The target is lysozyme from Termitoidae.

Target sequence: MSRYVLLTLLICSLLHWAEPQFDPVSTECLQCICEATSNCDFNIGCSPNTCGPYAMTWGYWNDGQRPVLDQDSSYADGAYTRCANDKWCAERAVQNYMLRYGHDCNGDEEITCYDYAAIHRSGSNNCGAQLDSEYVNKLVNCMTQYSIY

Starting minibinder sequence: QRPVKTLEELREYREAYERNPAARDAFSEAFYEYARQNGYFSGNSSSGYFQAELRLFEQGLISLADLNPENFELTPELRRQLEELLRKHGRRQ

Here is the predicted structure of the unmutated complex.
Amino acid sequence: MSRYVLLTLLICSLLHWAEPQFDPVSTECLQCICEATSNCDFNIGCSPNTCGPYAMTWGYWNDGQRPVLDQDSSYADGAYTRCANDKWCAERAVQNYMLRYGHDCNGDEEITCYDYAAIHRSGSNNCGAQLDSEYVNKLVNCMTQYSIY
Amino acid sequence: QRPVKTLEELREYREAYERNPAARDAFSEAFYEYARQNGYFSGNSSSGYFQAELRLFEQGLISLADLNPENFELTPELRRQLEELLRKHGRRQ
């Protein structure tokens, strides 16, 4: 009897821990982040330190669990560059990054698109700092167009 | 992951990338490790990454066109450092 109860409790705990992953950042929010970052220019390519319309660093991609394109490998030469310059892959990295680092930057107990955009721009450890005015203006204009926060 | 603590170590990765564009990921990883080892913060935007970019520019490892201060939040001190470097290299318009 107690053996079956313990096994049932263990199985329920494992099922709880294996809940499906979800994408915390809405499609509209992703659009606004890339507009504020690069005007969503998927032809922007790479600087030495960033690639793609999200201005993604290697460290960001790494923290986003190194997603790759179909038929690619996270250990292959160019996997980061190819991912960061591809819409689907780059957005997967953003979602994974925000699953890991998403939080309420201003202490109001709500995680909003503004919080995700702040984390994206300033990093997870500095997202309460004042964002630069050009980024904020582009971000808020876009968020207003989509009626999101 | 092998430490990349000095600009000389990072220069080896940059030179490999210059010889073979397929080595960009290795250079990007090495740059991240350099910033981490030298006390700069990780992420898409930090003043620490721009300090590392200024170091690379001073060493001739990247060009003026490779600096992109609009992608990073600049402290007033880093902004002053950028302006001084631009004057020193004659890149003002």

All structures and effects on binding described here are computed, not measured, and may be mistaken.

## Variant 1: Ala23Leu/Arg24Pro/Asn71Asp

In the binder, loop residue Ala23 has no steady contact. Arg24, opening helix 2, packs against the target's Cys46 and Thr81 and hydrogen-bonds to the Ser47 backbone. Loop residue Asn71 only grazes the target.

The variant ranks better and becomes the incumbent. In a shifted pose, Leu23 brushes the target's Gly78, Pro24 rests on Cys46 and Pro48, and Asp71 packs on Pro48 while its backbone hydrogen-bonds to Ser47 and Thr50. A closer fit to this target loop may help, but no single change can take the credit.

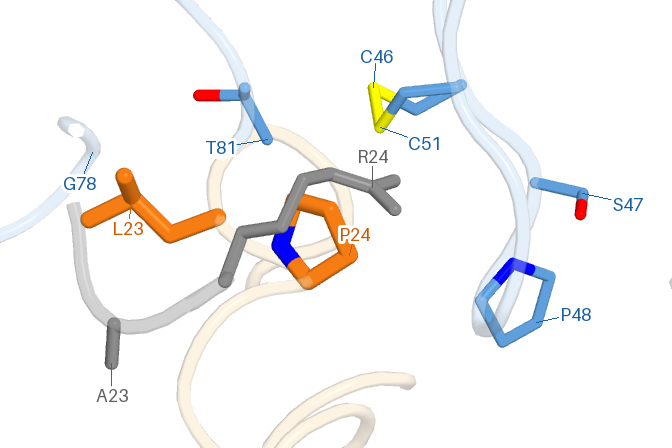
Arg24Pro and Ala23Leu near the target's Cys46, Pro48 and Gly78, with old side chains gray, new ones orange and target residues blue. These views use one predicted model apiece and draw its polar contacts as dashes; the discussion ignores those that don't recur across predictions.

## Variant 2: Ser28Pro

Ser28, in binder helix 2, hydrogen-bonds to the target's Pro48 backbone and packs against Trp58.

Computed binding falls sharply, and no reliable pose emerges. Proline has no hydrogen-bond donor and, this far into a helix, probably distorts the backbone too.

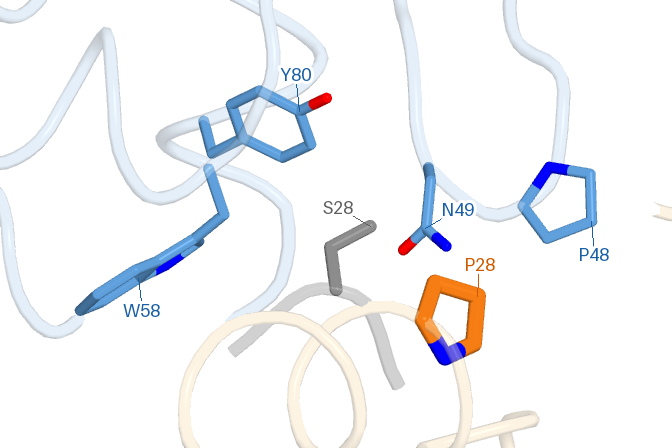
Ser28Pro laid onto the incumbent's pose, near the target's Pro48 and Trp58.

## Variant 3: Pro76Gly

Pro76, in binder helix 4, lies against the target's Leu131 and Asp132.

This variant ranks worse. Gly76 makes no steady contact, and the binder's Asn44 loses its hold on the target's Gly59. The proline ring likely supplies both packing surface and rigidity.

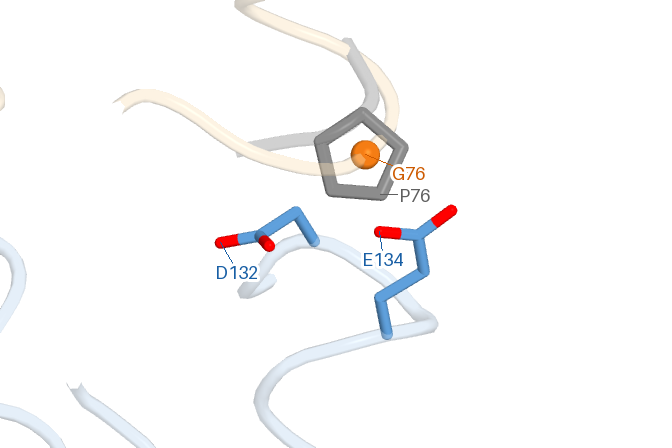
Pro76Gly near the target's Asp132 and Glu134, with the old binder laid onto the new pose.

## Variant 4: Phe27Tyr/Tyr32Arg/Leu74Tyr

On binder helix 2, Phe27 packs against the target's Pro48 and Asn49, and Tyr32 against Trp58 and Gly59. Loop residue Leu74 just reaches the target's Arg121.

The combination ranks far worse, without a dependable pose. Trading Tyr32's flat ring for a flexible, charged chain could spoil the packing, though either other change may be responsible.

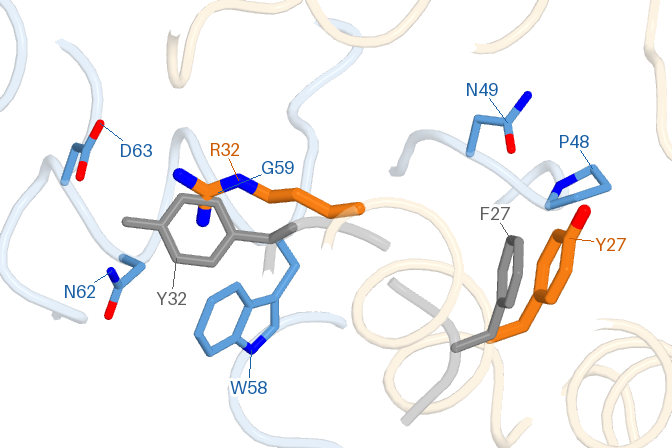
Tyr32Arg and Phe27Tyr with the target's Pro48, Asn49, Trp58 and Gly59.

## Variant 5: Pro24Ala

The binder's Pro24 sits on the target's Cys46 and Pro48.

With alanine, computed binding goes down steeply. Ala24 only skims the target's Thr81, and the binder's Asp71 leaves Pro48. Proline evidently matters in this background, probably because its ring fits the target loop and steadies the start of the helix.

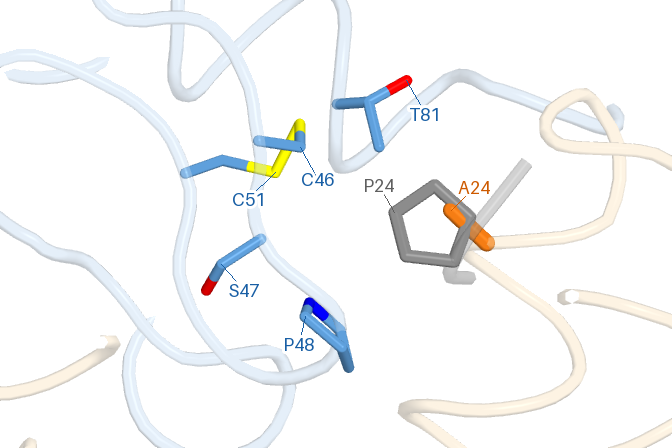
Pro24Ala beside the target's Cys46, Pro48 and Thr81.

## Variant 6: Thr75Glu

Thr75, in a binder loop, makes only glancing contact with the target's Arg121, Ser122 and Asp132.

The variant ranks much worse and cannot be placed with confidence. Repulsion from Asp132 or a disturbed loop is possible, but such light contacts do not explain so large a loss.

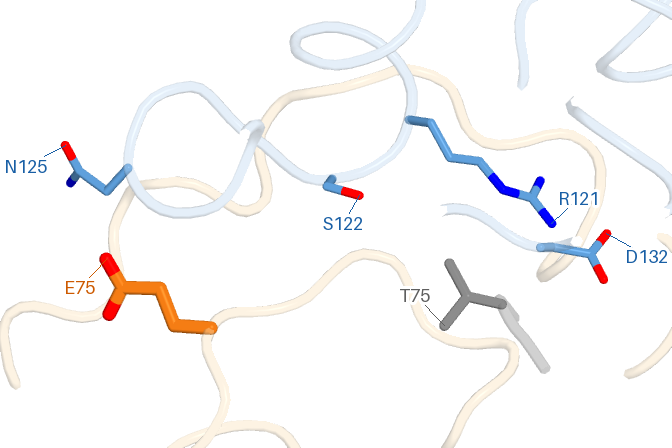
Thr75Glu laid onto the incumbent's pose, near the target's Arg121, Ser122 and Asp132.

## Variant 7: Tyr49His/Glu53Leu/Asp71Ser

In binder helix 3, Tyr49 packs against the target's Asn49 and Thr57 and hydrogen-bonds to the Gly59 backbone, while Glu53 grazes Asn49. The binder's Asp71 contacts the target's Ser47, Pro48 and Thr50.

Computed binding drops a long way, leaving no convincing pose. Histidine may be too short to replace the tyrosine, but its effect cannot be separated from the others.

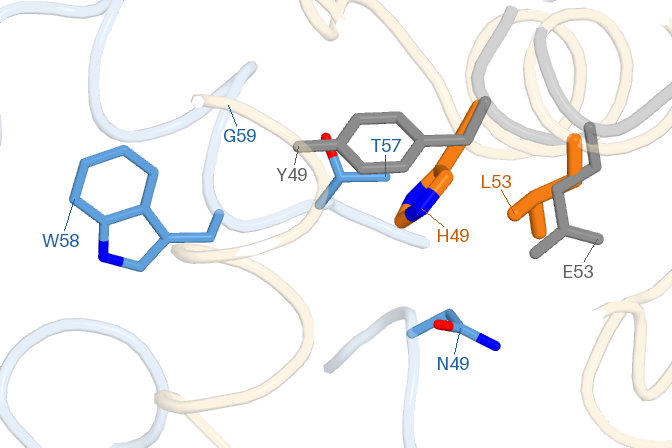
Tyr49His and Glu53Leu near the target's Asn49, Thr57 and Gly59.

## Variant 8: Phe27Trp

Phe27, on binder helix 2, covers the target's Pro48 and Asn49.

Computed binding goes up, making this the new incumbent. Trp27 still packs on Pro48 and now hydrogen-bonds to Asn49. The pose shifts: the binder's Phe31 reaches Asn49 and its Ser46 bonds to the target's Arg121 and Ser122, while Pro24 and Asp71 leave Pro48. The indole likely suits this spot by combining an aromatic face with an NH donor.

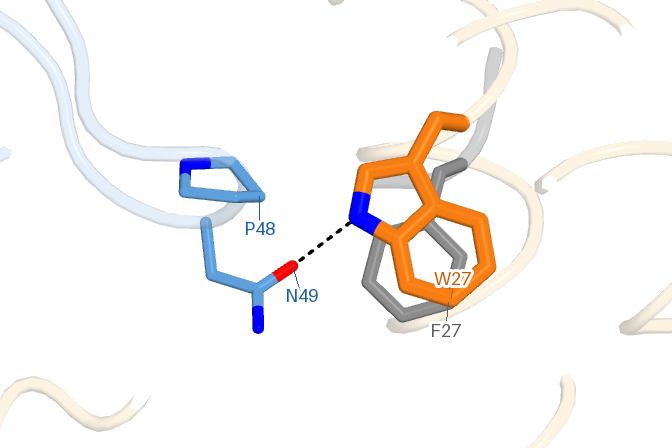
Phe27Trp against the target's Pro48 and Asn49.

## Variant 9: Asp71Glu

The binder's Asp71 now hydrogen-bonds to the target's Thr50 and packs against Thr50 and Ala55.

The longer acid ranks worse. Glu71 keeps the hydrogen bond but loses the packing, and the binder's Asn68 no longer bonds to the target's Ser47. Since the charge is unchanged, length is the likely problem.

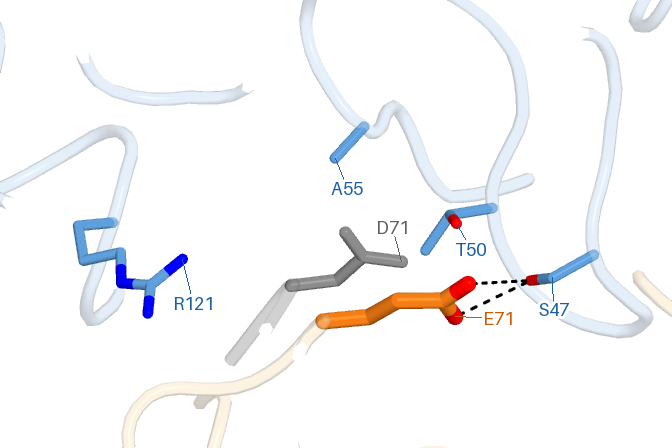
Asp71Glu near the target's Ser47, Thr50 and Ala55.

## Variant 10: Glu29Ala/Tyr32Leu/Arg79Lys

Glu29 and Tyr32 of binder helix 2 both lean on the target's Trp58, and Tyr32 also on Gly59. Arg79, in binder helix 4, has no steady partner.

The result ranks far below the incumbent, with no trustworthy pose. Shrinking two side chains around Trp58 plausibly removes important packing, although none of these changes is tested alone.

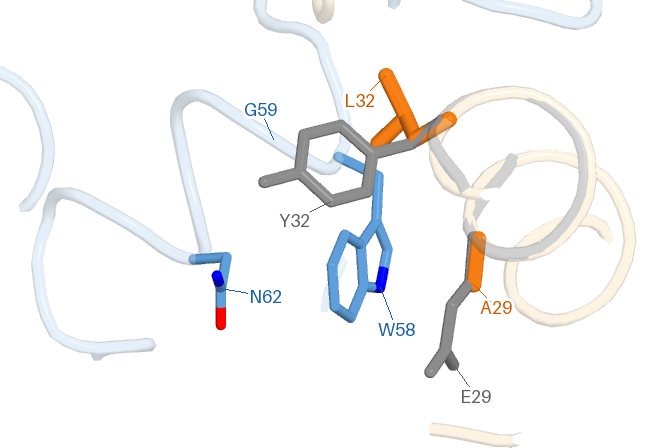
Tyr32Leu and Glu29Ala laid onto the incumbent's pose, by the target's Trp58 and Gly59.

## Variant 11: Phe31Leu/Glu53Asp/Glu73Trp

The binder's Phe31 packs on the target's Asn49, and Glu53 hydrogen-bonds to it. Binder loop residue Glu73 nestles among the target's Arg121, Ser122, Leu131 and Asp132, forming a salt bridge with Arg121 and a hydrogen bond to the Asp132 backbone.

Computed binding goes down heavily, and the pose becomes uncertain. Bulky, neutral tryptophan cannot keep the salt bridge, a likely cost, but the shorter side chains near Asn49 may also hurt.

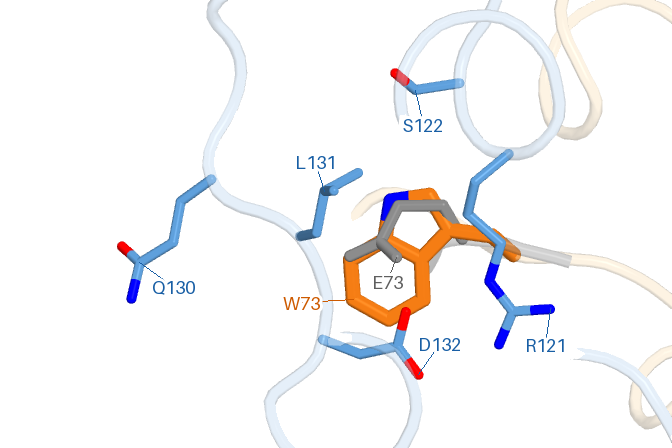
Glu73Trp among the target's Arg121, Ser122, Leu131 and Asp132.

## Variant 12: Glu29Arg

Glu29, in binder helix 2, packs against the target's Trp58.

Reversing its charge ranks worse. Arg29 still touches Trp58 but lies close to the target's Arg66, and in the shifted pose the binder's Ser28 leaves Trp58. Repulsion between the arginines is a reasonable explanation.

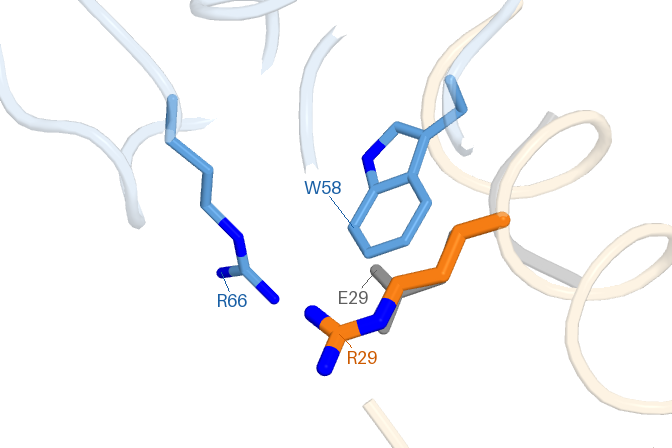
Glu29Arg with the target's Trp58 and Arg66.

## Variant 13: Gly43Pro

Gly43, in the binder loop before helix 3, lightly touches the target's Asn125.

Here computed binding is much lower. Pro43 has no steady contact, the binder's Ser46 parts from the target's Ser122, and Asn68 loses its bond to the target's Ser47. The loop may need a backbone shape that glycine allows and proline forbids.

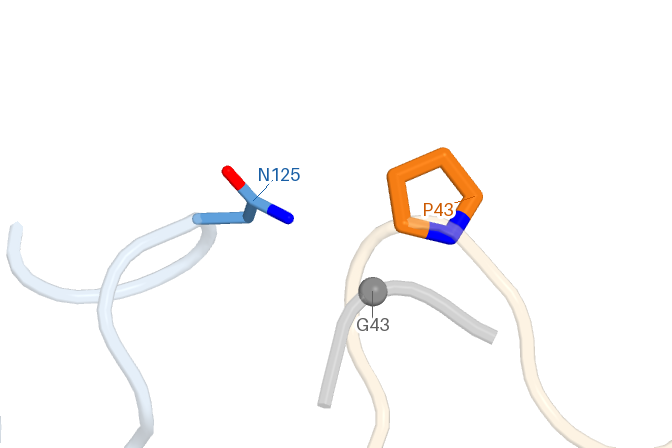
Gly43Pro near the target's Asn125.

## Variant 14: Asn44Asp

Asn44, in the same binder loop, hydrogen-bonds to the target's Tyr97.

Aspartate ranks better and is carried forward. Asp44 keeps that bond, packs against the target's Tyr97, Tyr101, Gly123 and Ser124, and hydrogen-bonds to the Ser124 backbone. The binder's Tyr32 gains a bond to the target's Asn62 and Ser45 one to Gly59, while Ser46 releases Arg121 and Ser122. A carboxylate, a strong acceptor, probably suits the hydroxyl and backbone donors here better than an amide.

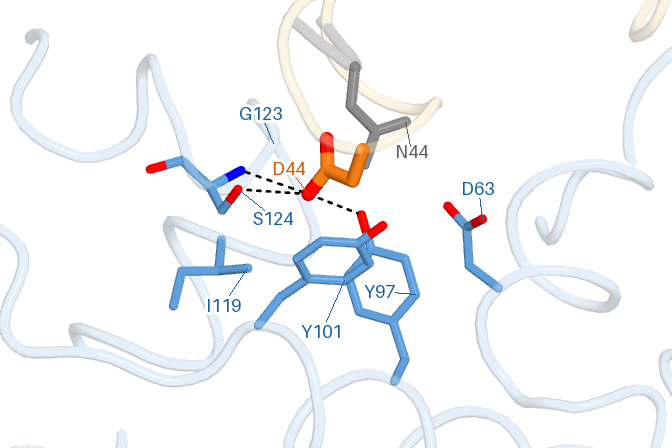
Asn44Asp among the target's Tyr97, Tyr101, Gly123 and Ser124.

## Variant 15: Asp25His

Asp25, in binder helix 2, hydrogen-bonds to the target backbone from Gly78 through Thr81 and to the Thr81 side chain, and packs on Gly78 and Tyr80.

Histidine ranks far worse and yields no credible pose. Aspartate likely caps the target helix that begins here, accepting bonds from exposed NH groups in a way a larger, mostly neutral ring cannot.

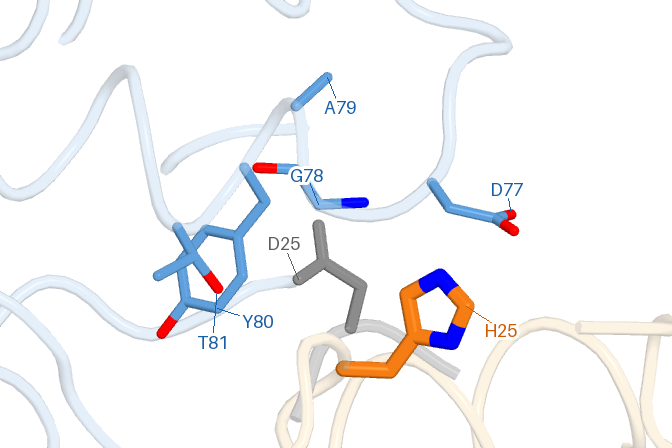
Asp25His beside the target's Gly78, Ala79, Tyr80 and Thr81.

## The resulting design

The best design carries Ala23Leu/Arg24Pro/Phe27Trp/Asn44Asp/Asn71Asp. It ranks far better than the start, with a confidently predicted interface.

Its sequence: QRPVKTLEELREYREAYERNPALPDAWSEAFYEYARQNGYFSGDSSSGYFQAELRLFEQGLISLADLNPEDFELTPELRRQLEELLRKHGRRQ

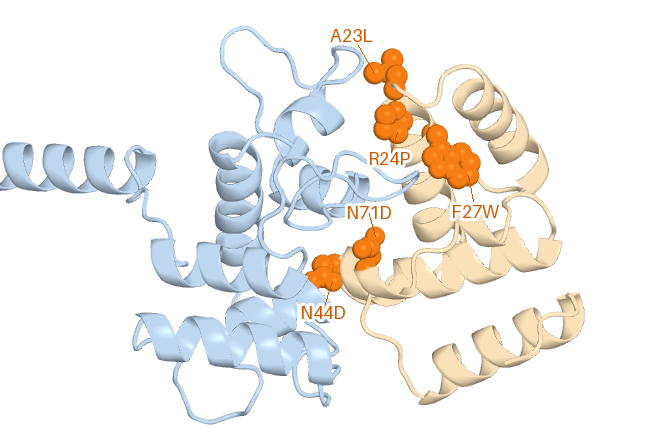
The whole final complex, with the target pale blue, the binder pale orange and side chains that differ from the start as orange spheres.

## What this target wants

The predictions favor short acids at three binder positions: Asp25 against the backbone of the target's Gly78 to Thr81, Asp44 beside Tyr97 and Ser124, and Asp71 at Thr50. Along the target loop from Cys46 to Asn49, they favor the binder's compact Pro24, an aromatic donor in Trp27, and the small, polar Ser28. Binder Pro76 is preferred to glycine, and Glu29 to arginine near the target's Trp58 and Arg66.

The binder's Phe31, Tyr32 and Tyr49 provide aromatic packing, Glu53 bonds to the target's Asn49, and Glu73 pairs with Arg121. These look worth keeping, though they are only ever changed in combinations.

In the binder, the predictions argue against proline at 28 or 43, alanine at 24, histidine at 25, positive charge at 29, and glutamate at 71 or 75. Even positions that hardly touch the target, such as Gly43 and Thr75, can be costly to change.